Side-chain replacements in a minibinder against a clostridial LysM protein

The target is a LysM peptidoglycan-binding domain-containing protein from Clostridia.

Target sequence, possibly one domain of the protein: MKRQLPPCPGGVYWEVAYGDTLYEIARATNVPLKVLIAANPNVNPQNLQVGQQICIPDCPSGVFWEVAPGDTLYKISQATKKPLDRILAANPGIEPENLQVGQFICIPE

Starting binder sequence: DPEDLKKRKLTIKDEDGDIFLAKIKLINEDKDEEPRFRLTVRKEGEEEELSIEVEDMTFSERIRFLKKLIKLYKKLNQ

In silico complex, binder last:
């Protein structure tokens, strides 16, 4: 099935191998399990299939901000002391005026 | 390799929509040496591979190297 990859803004996918779990993938990629699950909303964590493509959020710092009600990127920029343009660059495809509660934002170095 | 925990397959979709198959493989020839890894990329549908050997590093650092290798692959095939 050519080019039927799930949505993944960073374009990095882990190909499920025999015996993989989301827990092990999260540990191997240094992505919190909650973040990995949120990035793959159509994946059943209890039923991974060999060859399945798992979106891996790539965040070099390993630090994610979970969007709460009332958050904006401007407020997150101020709270983390990271320039807004750096946050935008770390989160390709982000919609700054349409953040969703529970969305995870990579916080750059 | 029955303990294939050090061998990983990744798919990387670049900005142009091109799909690359990537592999990370442990090259542990001598157990007394520091671990080394081979990073390999190949464009989907093609046989040509590019590889580099690297020291142990974080997953995010490996992704950075793989993306650089993809850019080199595309430059060499222009």
């Amino acid at each position: 099935m050519k080019r039927q990859l799930p949505p993944c803004p960073g374009g990095v996918y882990w190909e499920v191998a025999y015996g993989d779990t989301l827990y092990e993938i999260a540990r191997a990629t240094n992505v919190p399990l909650k973040v990995l699950i949120a990035a793959n909303p159509n994946v059943n964590p209890q039923n991974l299939q060999v060859g399945q493509q798992i979106c891996i959020p790539d965040c070099p710092s390993g630090v994610f901000w979970e969007v709460a009600p009332g958050d904006t990127l401007y407020k997150i920029s101020q709270a983390t002391k990271k320039p807004l343009d750096r946050i935008l660059a770390a989160n390709p495809g982000i919609e700054p005026e349409n953040l969703q509660v529970g969305q995870f934002i990579c916080i750059p170095e | 390799d029955p303990e294939d925990l050090k061998k990983r397959k990744l798919t990387i979709k670049d900005e142009d929509g091109d799909i690359f198959l990537a592999k990370i493989k442990l090259i542990n020839e001598d157990k007394d040496e520091e671990p080394r890894f081979r990073l390999t990329v190949r464009k989907e549908g093609e046989e040509e591979e590019l590889s580099i050997e690297v020291e142990d590093m974080t997953f995010s650092e490996r992704i950075r190297f793989l993306k650089k290798l993809i850019k080199l692959y595309k430059k060499l095939n222009q």

Every structure and every effect on binding described here is a computational prediction, not a measurement.

The first variant replaces binder K with V at position 13 and L with N at position 21. Its predicted affinity for the target increases. In the first strand, V13 keeps the backbone hydrogen bond to target G11 but gives up the lysine's contact with target L5. In the second strand, N21 grazes target R3, whereas the leucine had no lasting contact. Valine favors strand geometry and may steady the backbone pairing, although neither replacement is tested alone. Both are carried forward in the parent sequence, the best design so far and the basis of each comparison.

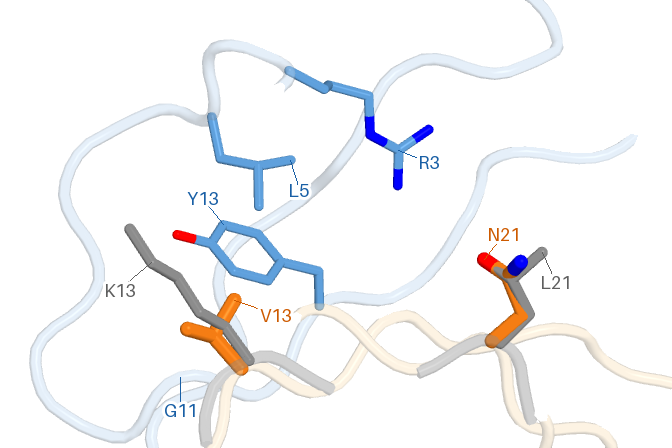
K to V at position 13 and L to N at position 21 near target R3, L5, G11 and Y13, with old side chains gray, new ones orange and target residues blue. Throughout, dashed lines are the polar contacts of just the one model drawn; only those that persist from model to model count as bonds in the text.

The next variant changes P to E at position 2 and K to R at position 6. Set against the parent sequence, it is predicted to be an equivalent binder. Both positions lie in the binder's first helix and make no lasting contact with the target before or after, which probably explains the tolerance. Neither replacement is kept.

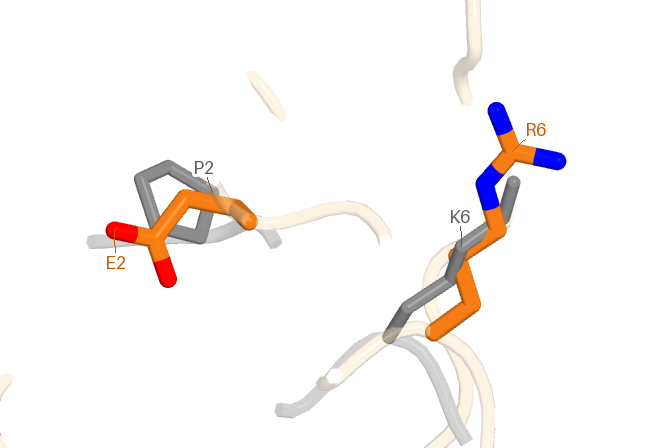
P to E at position 2 and K to R at position 6, with the old binder laid onto the new pose and no target residue near enough to draw.

Replacing L with V at position 5 and I with V at position 19 seems not to matter for predicted binding. The shorter side chains lose the contacts of binder L5, in the first helix, with target W14 and of binder I19, in the second strand, with target L5. Binder I63 also parts from target D58. These contacts appear dispensable, and the parent sequence stays.

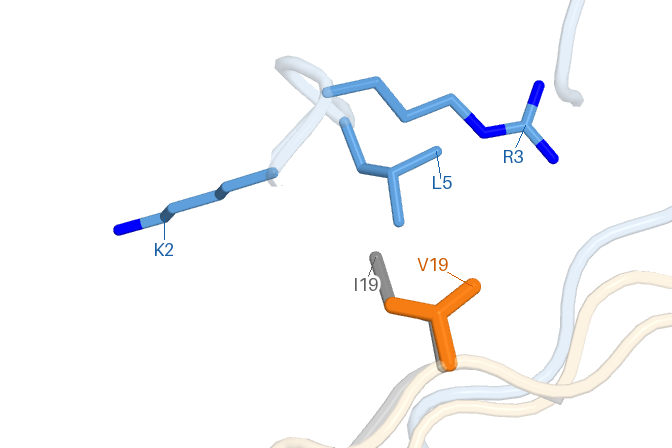
I to V at position 19, with target K2, R3 and L5.

With L to R at position 10 and G to Q at position 17, predicted affinity decreases sharply, and the complex can no longer be modelled reliably. In the parent sequence, L10 of the first strand rests against target W14, while G17 of the second only brushes target K2. Arginine may bring a charge into a nonpolar contact, or the fold may need the flexibility of glycine. The variant is discarded.

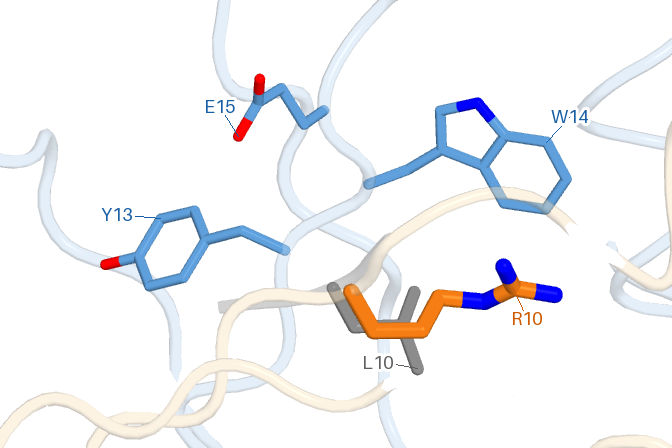
L to R at position 10, with target Y13, W14 and E15.

Another variant alters the binder's second helix: F to Y at position 59, R to Q at position 64 and K to N at position 67. It is a weaker binder than the parent sequence in the prediction. F59 lies against target W14, T29 and I56, whereas tyrosine retains only T29 and I56, perhaps because its hydroxyl fits this largely nonpolar site poorly. The other replacements remove faint contacts with target P60, G10 and V12, and binder S60 and I63 both lose hold of target D58. The cause may be shared, and none of the replacements is kept.

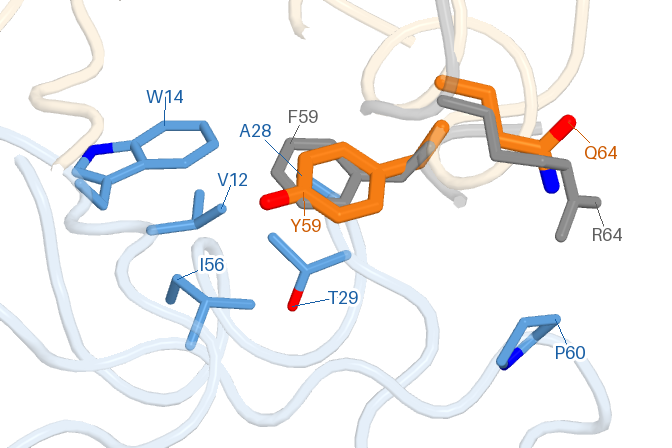
F to Y at position 59 and R to Q at position 64, with target V12, W14, A28, T29, I56 and P60.

Changing L to Q at position 26, I to K at position 52 and I to V at position 63 appears to make little difference to computed binding. The first two are strand positions with no persistent target contact in either form. In the second helix, V63 still meets target V12 but no longer reaches D58, suggesting that a smaller nonpolar group suffices here. The parent sequence is retained.

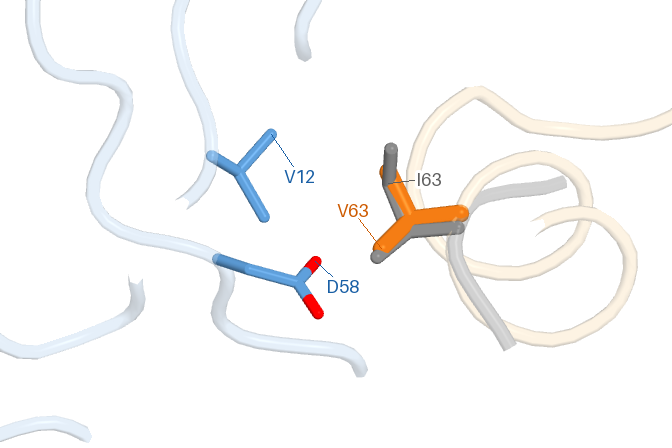
I to V at position 63, with target V12 and D58.

For the variant with T to L at position 11 and S to E at position 60, predicted affinity falls steeply. Binder T11, in the first strand, forms hydrogen bonds with target R3 and Q53. Leucine touches both and preserves the backbone pairing with target Y13, but has no hydroxyl to offer. In the second helix, binder S60 donates a hydrogen bond to target D58, and glutamate instead sets one negative charge beside another. Lost hydrogen bonds and repulsion could each contribute, and the variant is dropped.

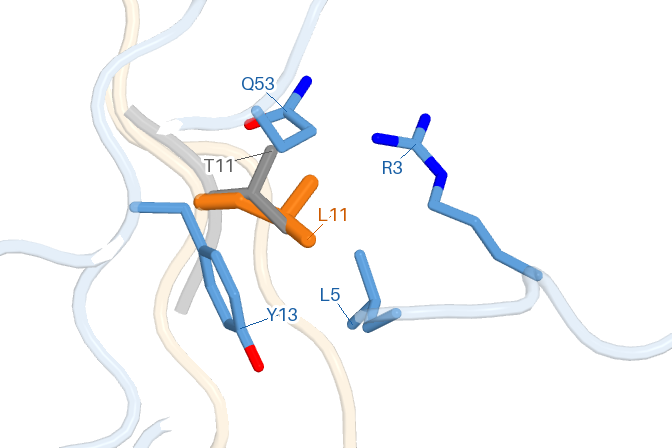
T to L at position 11, with target R3, L5, Y13 and Q53.

The next variant combines D to L at position 4, I to G at position 12 and F to M at position 59. It is predicted to be a much weaker binder than the parent sequence, with no dependable placement on the target. Leucine cannot form the salt bridge from binder D4, in the first helix, to target R27. Glycine may loosen the first strand, where I12 lightly touches target G11, and methionine removes the ring that meets target W14, T29 and I56. These effects cannot be separated, and nothing is carried forward.

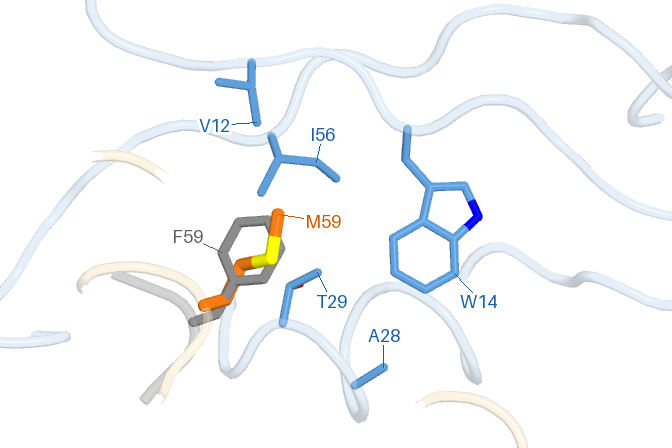
F to M at position 59, with target V12, W14, A28, T29 and I56.

Replacing L with M at position 10 and F with L at position 59 seems to hurt predicted binding. Binder M10 contacts target Y13 in place of W14, and binder L59 reaches only target T29. The hydrogen bond from binder S60 to target D58 also disappears. Both new side chains are nonpolar, yet neither meets W14, so shape probably matters as well as hydrophobicity. The parent sequence stands.

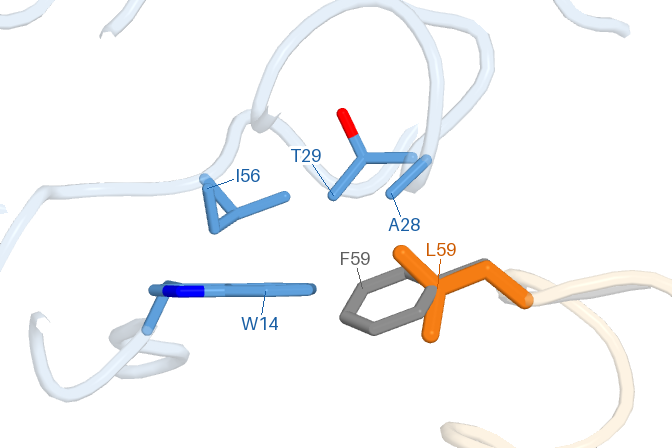
F to L at position 59, with target W14, A28, T29 and I56.

With R to E at position 8, K to H at position 9 and L to I at position 10, all in the first strand, modelled affinity decreases. Binder E8 stays against target W14 but loses the arginine's salt bridge to target D20, while H9 keeps its backbone pairing with target E15. Binder I10 spreads across target V12, Y13 and W14. Elsewhere, binder V13 loses its backbone bond to target G11, and binder S60 leaves target D58 and P60. The added nonpolar contact apparently fails to repay these losses, and the variant is set aside.

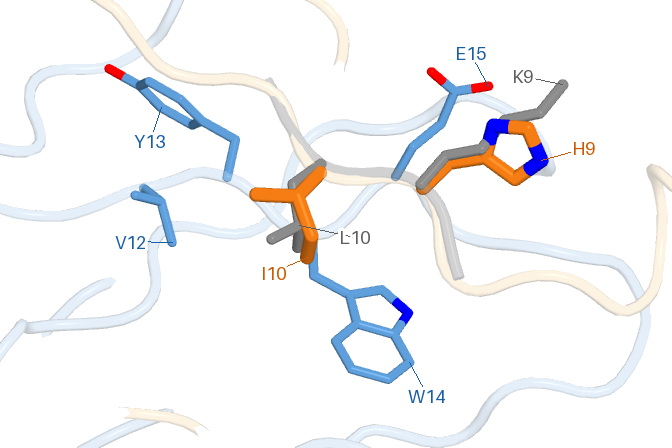
K to H at position 9 and L to I at position 10, with target V12, Y13, W14 and E15.

A variant with V to H at position 13 and S to N at position 60 is expected to bind more weakly than the parent sequence. Binder H13 keeps the backbone bond to target G11 and adds contact with target Y13. Binder N60 hydrogen-bonds to the backbone of target C59 and P60 instead of to D58. Binder T11 and I19 also lose side-chain contact with target Y13 and L5, respectively. Serine may suit D58 better than the longer amide does, though the histidine could also be responsible. Neither is kept.

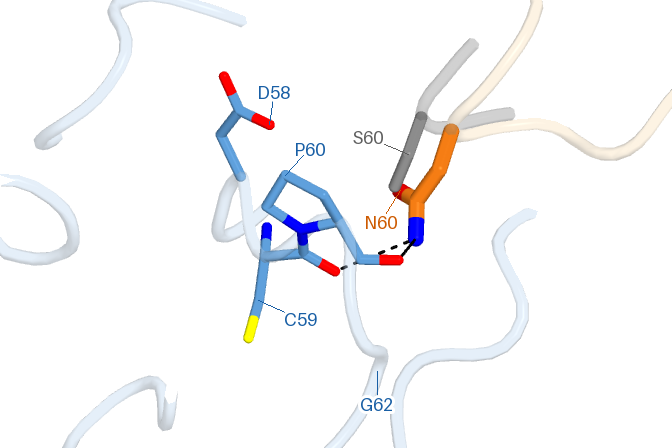
S to N at position 60, with target D58, C59, P60 and G62.

Changing I to V at position 12 and F to I at position 59 appears to harm computed binding. The new valine gains contact with target V12, and binder K67 finds the backbone of target G10. Isoleucine at 59, however, touches only target T29, as leucine did. An aliphatic side chain seems unable to span the site that phenylalanine fills, and the parent sequence is unchanged.

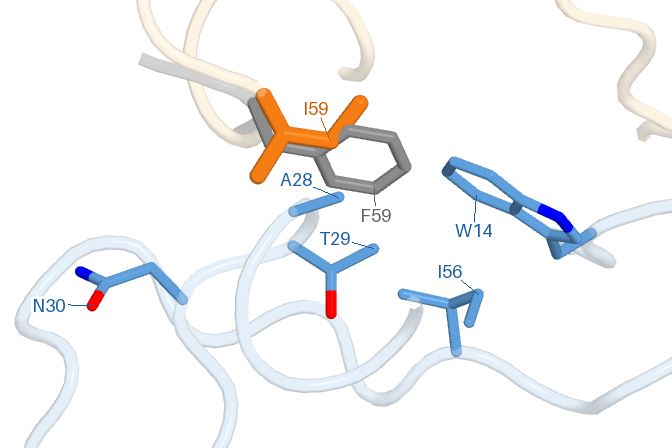
F to I at position 59, with target W14, A28, T29, N30 and I56.

The next variant carries L to R at position 5, K to T at position 7 and K to R at position 9. Its predicted affinity increases. Binder R5 gives up the leucine's contact with target W14, and position 7, in the first strand, remains free of the target. Binder R9, like the lysine, lies against target E15 and pairs with its backbone. The contacts do not explain the gain, although threonine may favor the strand and arginine may suit the acidic neighbor. All three replacements enter the parent sequence.

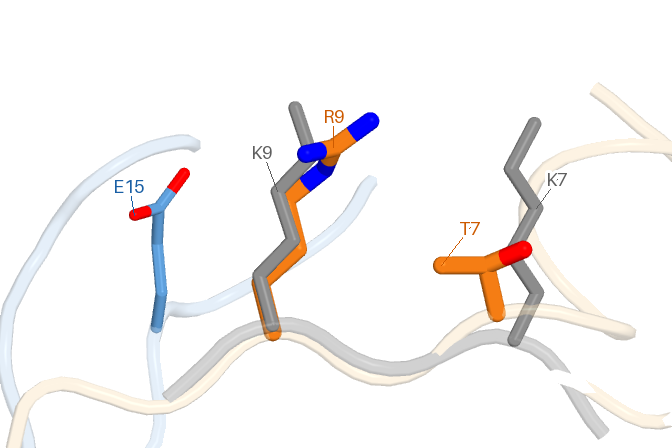
K to R at position 9 and K to T at position 7, with target E15.

With L to M at position 10, I to R at position 19 and F to M at position 59, the variant is modelled as a far weaker binder than the new parent sequence. Both methionines touch target W14, but M59 trades target T29 and I56 for A28, and the binder shifts on the target. Binder R19 bonds to the backbone of target R3, and binder R8 and R64 form salt bridges with target D20 and D58. Meanwhile binder E44 loses its salt bridge to target R3, and binder S60 leaves target D58 and P60. The new polar contacts seem a poor exchange for the original seating, and the variant is dropped.

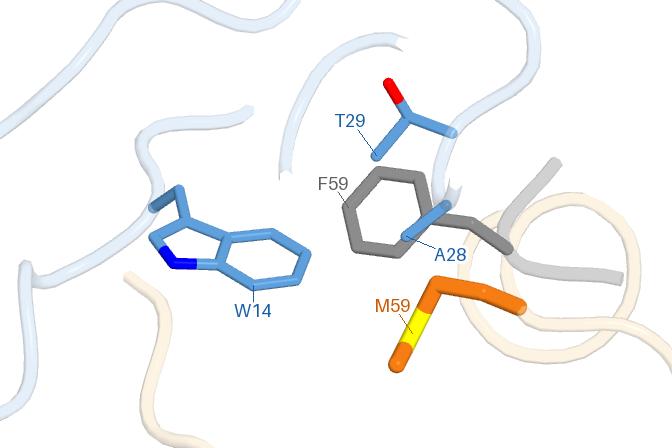
F to M at position 59, with target W14, A28 and T29 and the old binder laid onto the new pose.

Replacing R with K at position 8, R with S at position 9 and T with A at position 11 seems to hurt predicted binding. Binder K8 still meets target W14, and the backbone bonds to target E15 and Y13 survive. Alanine, however, cannot make the threonine's hydrogen bonds to target R3 and Q53, although binder N21 now bonds to R3. The missing hydroxyl is a plausible cause, as is the loss of positive charge beside target E15. The parent sequence stays.

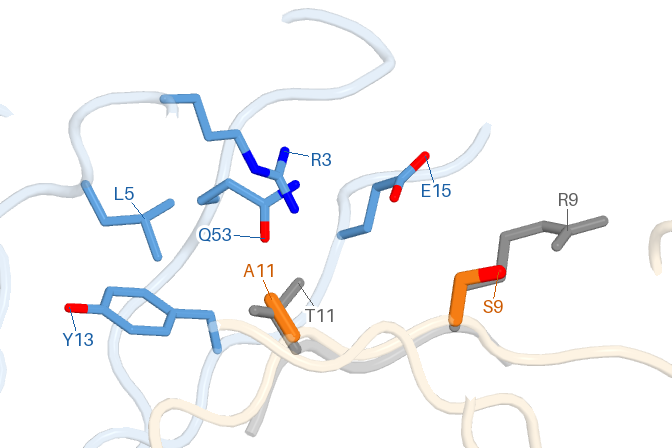
T to A at position 11 and R to S at position 9, with target R3, L5, Y13, E15 and Q53.

With R to K at position 8 and F to Y at position 37, predicted affinity is maintained. Lysine lies against target W14 as arginine does, and position 37, in the binder's third strand, has no lasting target contact either way. This suggests that the preceding variant's loss arises at position 9 or 11. Neither replacement is kept.

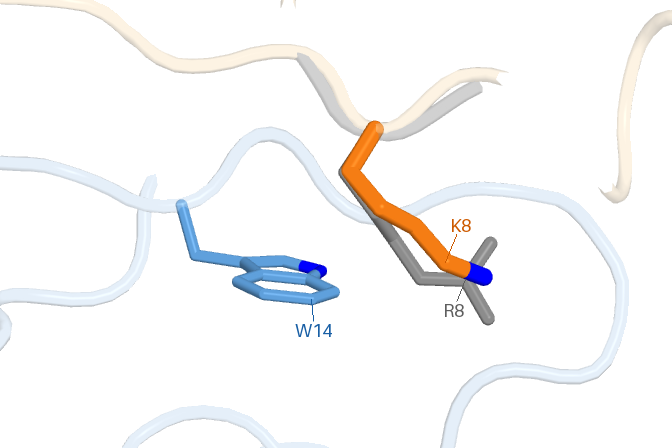
R to K at position 8, with target W14.

The best design overall carries L to R at position 5, K to T at position 7, K to R at position 9, K to V at position 13 and L to N at position 21. It is predicted to bind far better than the starting design, and its interface is modelled with confidence.

Final binder sequence: DPEDRKTRRLTIVDEDGDIFNAKIKLINEDKDEEPRFRLTVRKEGEEEELSIEVEDMTFSERIRFLKKLIKLYKKLNQ

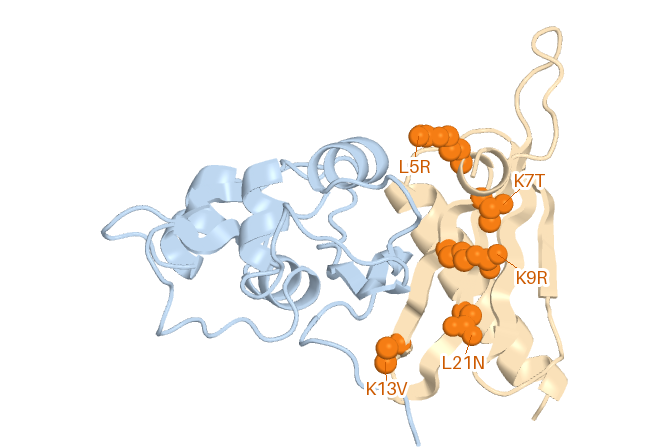
The final complex, with the target pale blue, the binder pale orange and side chains that differ from the start as orange spheres.

The predictions favor a binder whose first strand pairs, through the backbone at positions 9, 11 and 13, with target E15, Y13 and G11. Along that strand they favor arginine or lysine at 8 and leucine at 10 against target W14, arginine at 9 beside target E15, threonine at 11 for target R3 and Q53, and valine at 13. In the second helix they favor phenylalanine at 59 across target W14, T29 and I56, serine at 60 for target D58, and isoleucine or valine at 63 against target V12. Binder E44 adds a salt bridge to target R3 from a loop.

Because the replacements come in groups, each preference is an inference. Still, every variant altering position 10, 11, 59 or 60 is predicted to bind worse. The predictions therefore argue against removing the hydroxyl at 11, exchanging L10 or F59 even for similar residues, and placing a negative charge beside target D58.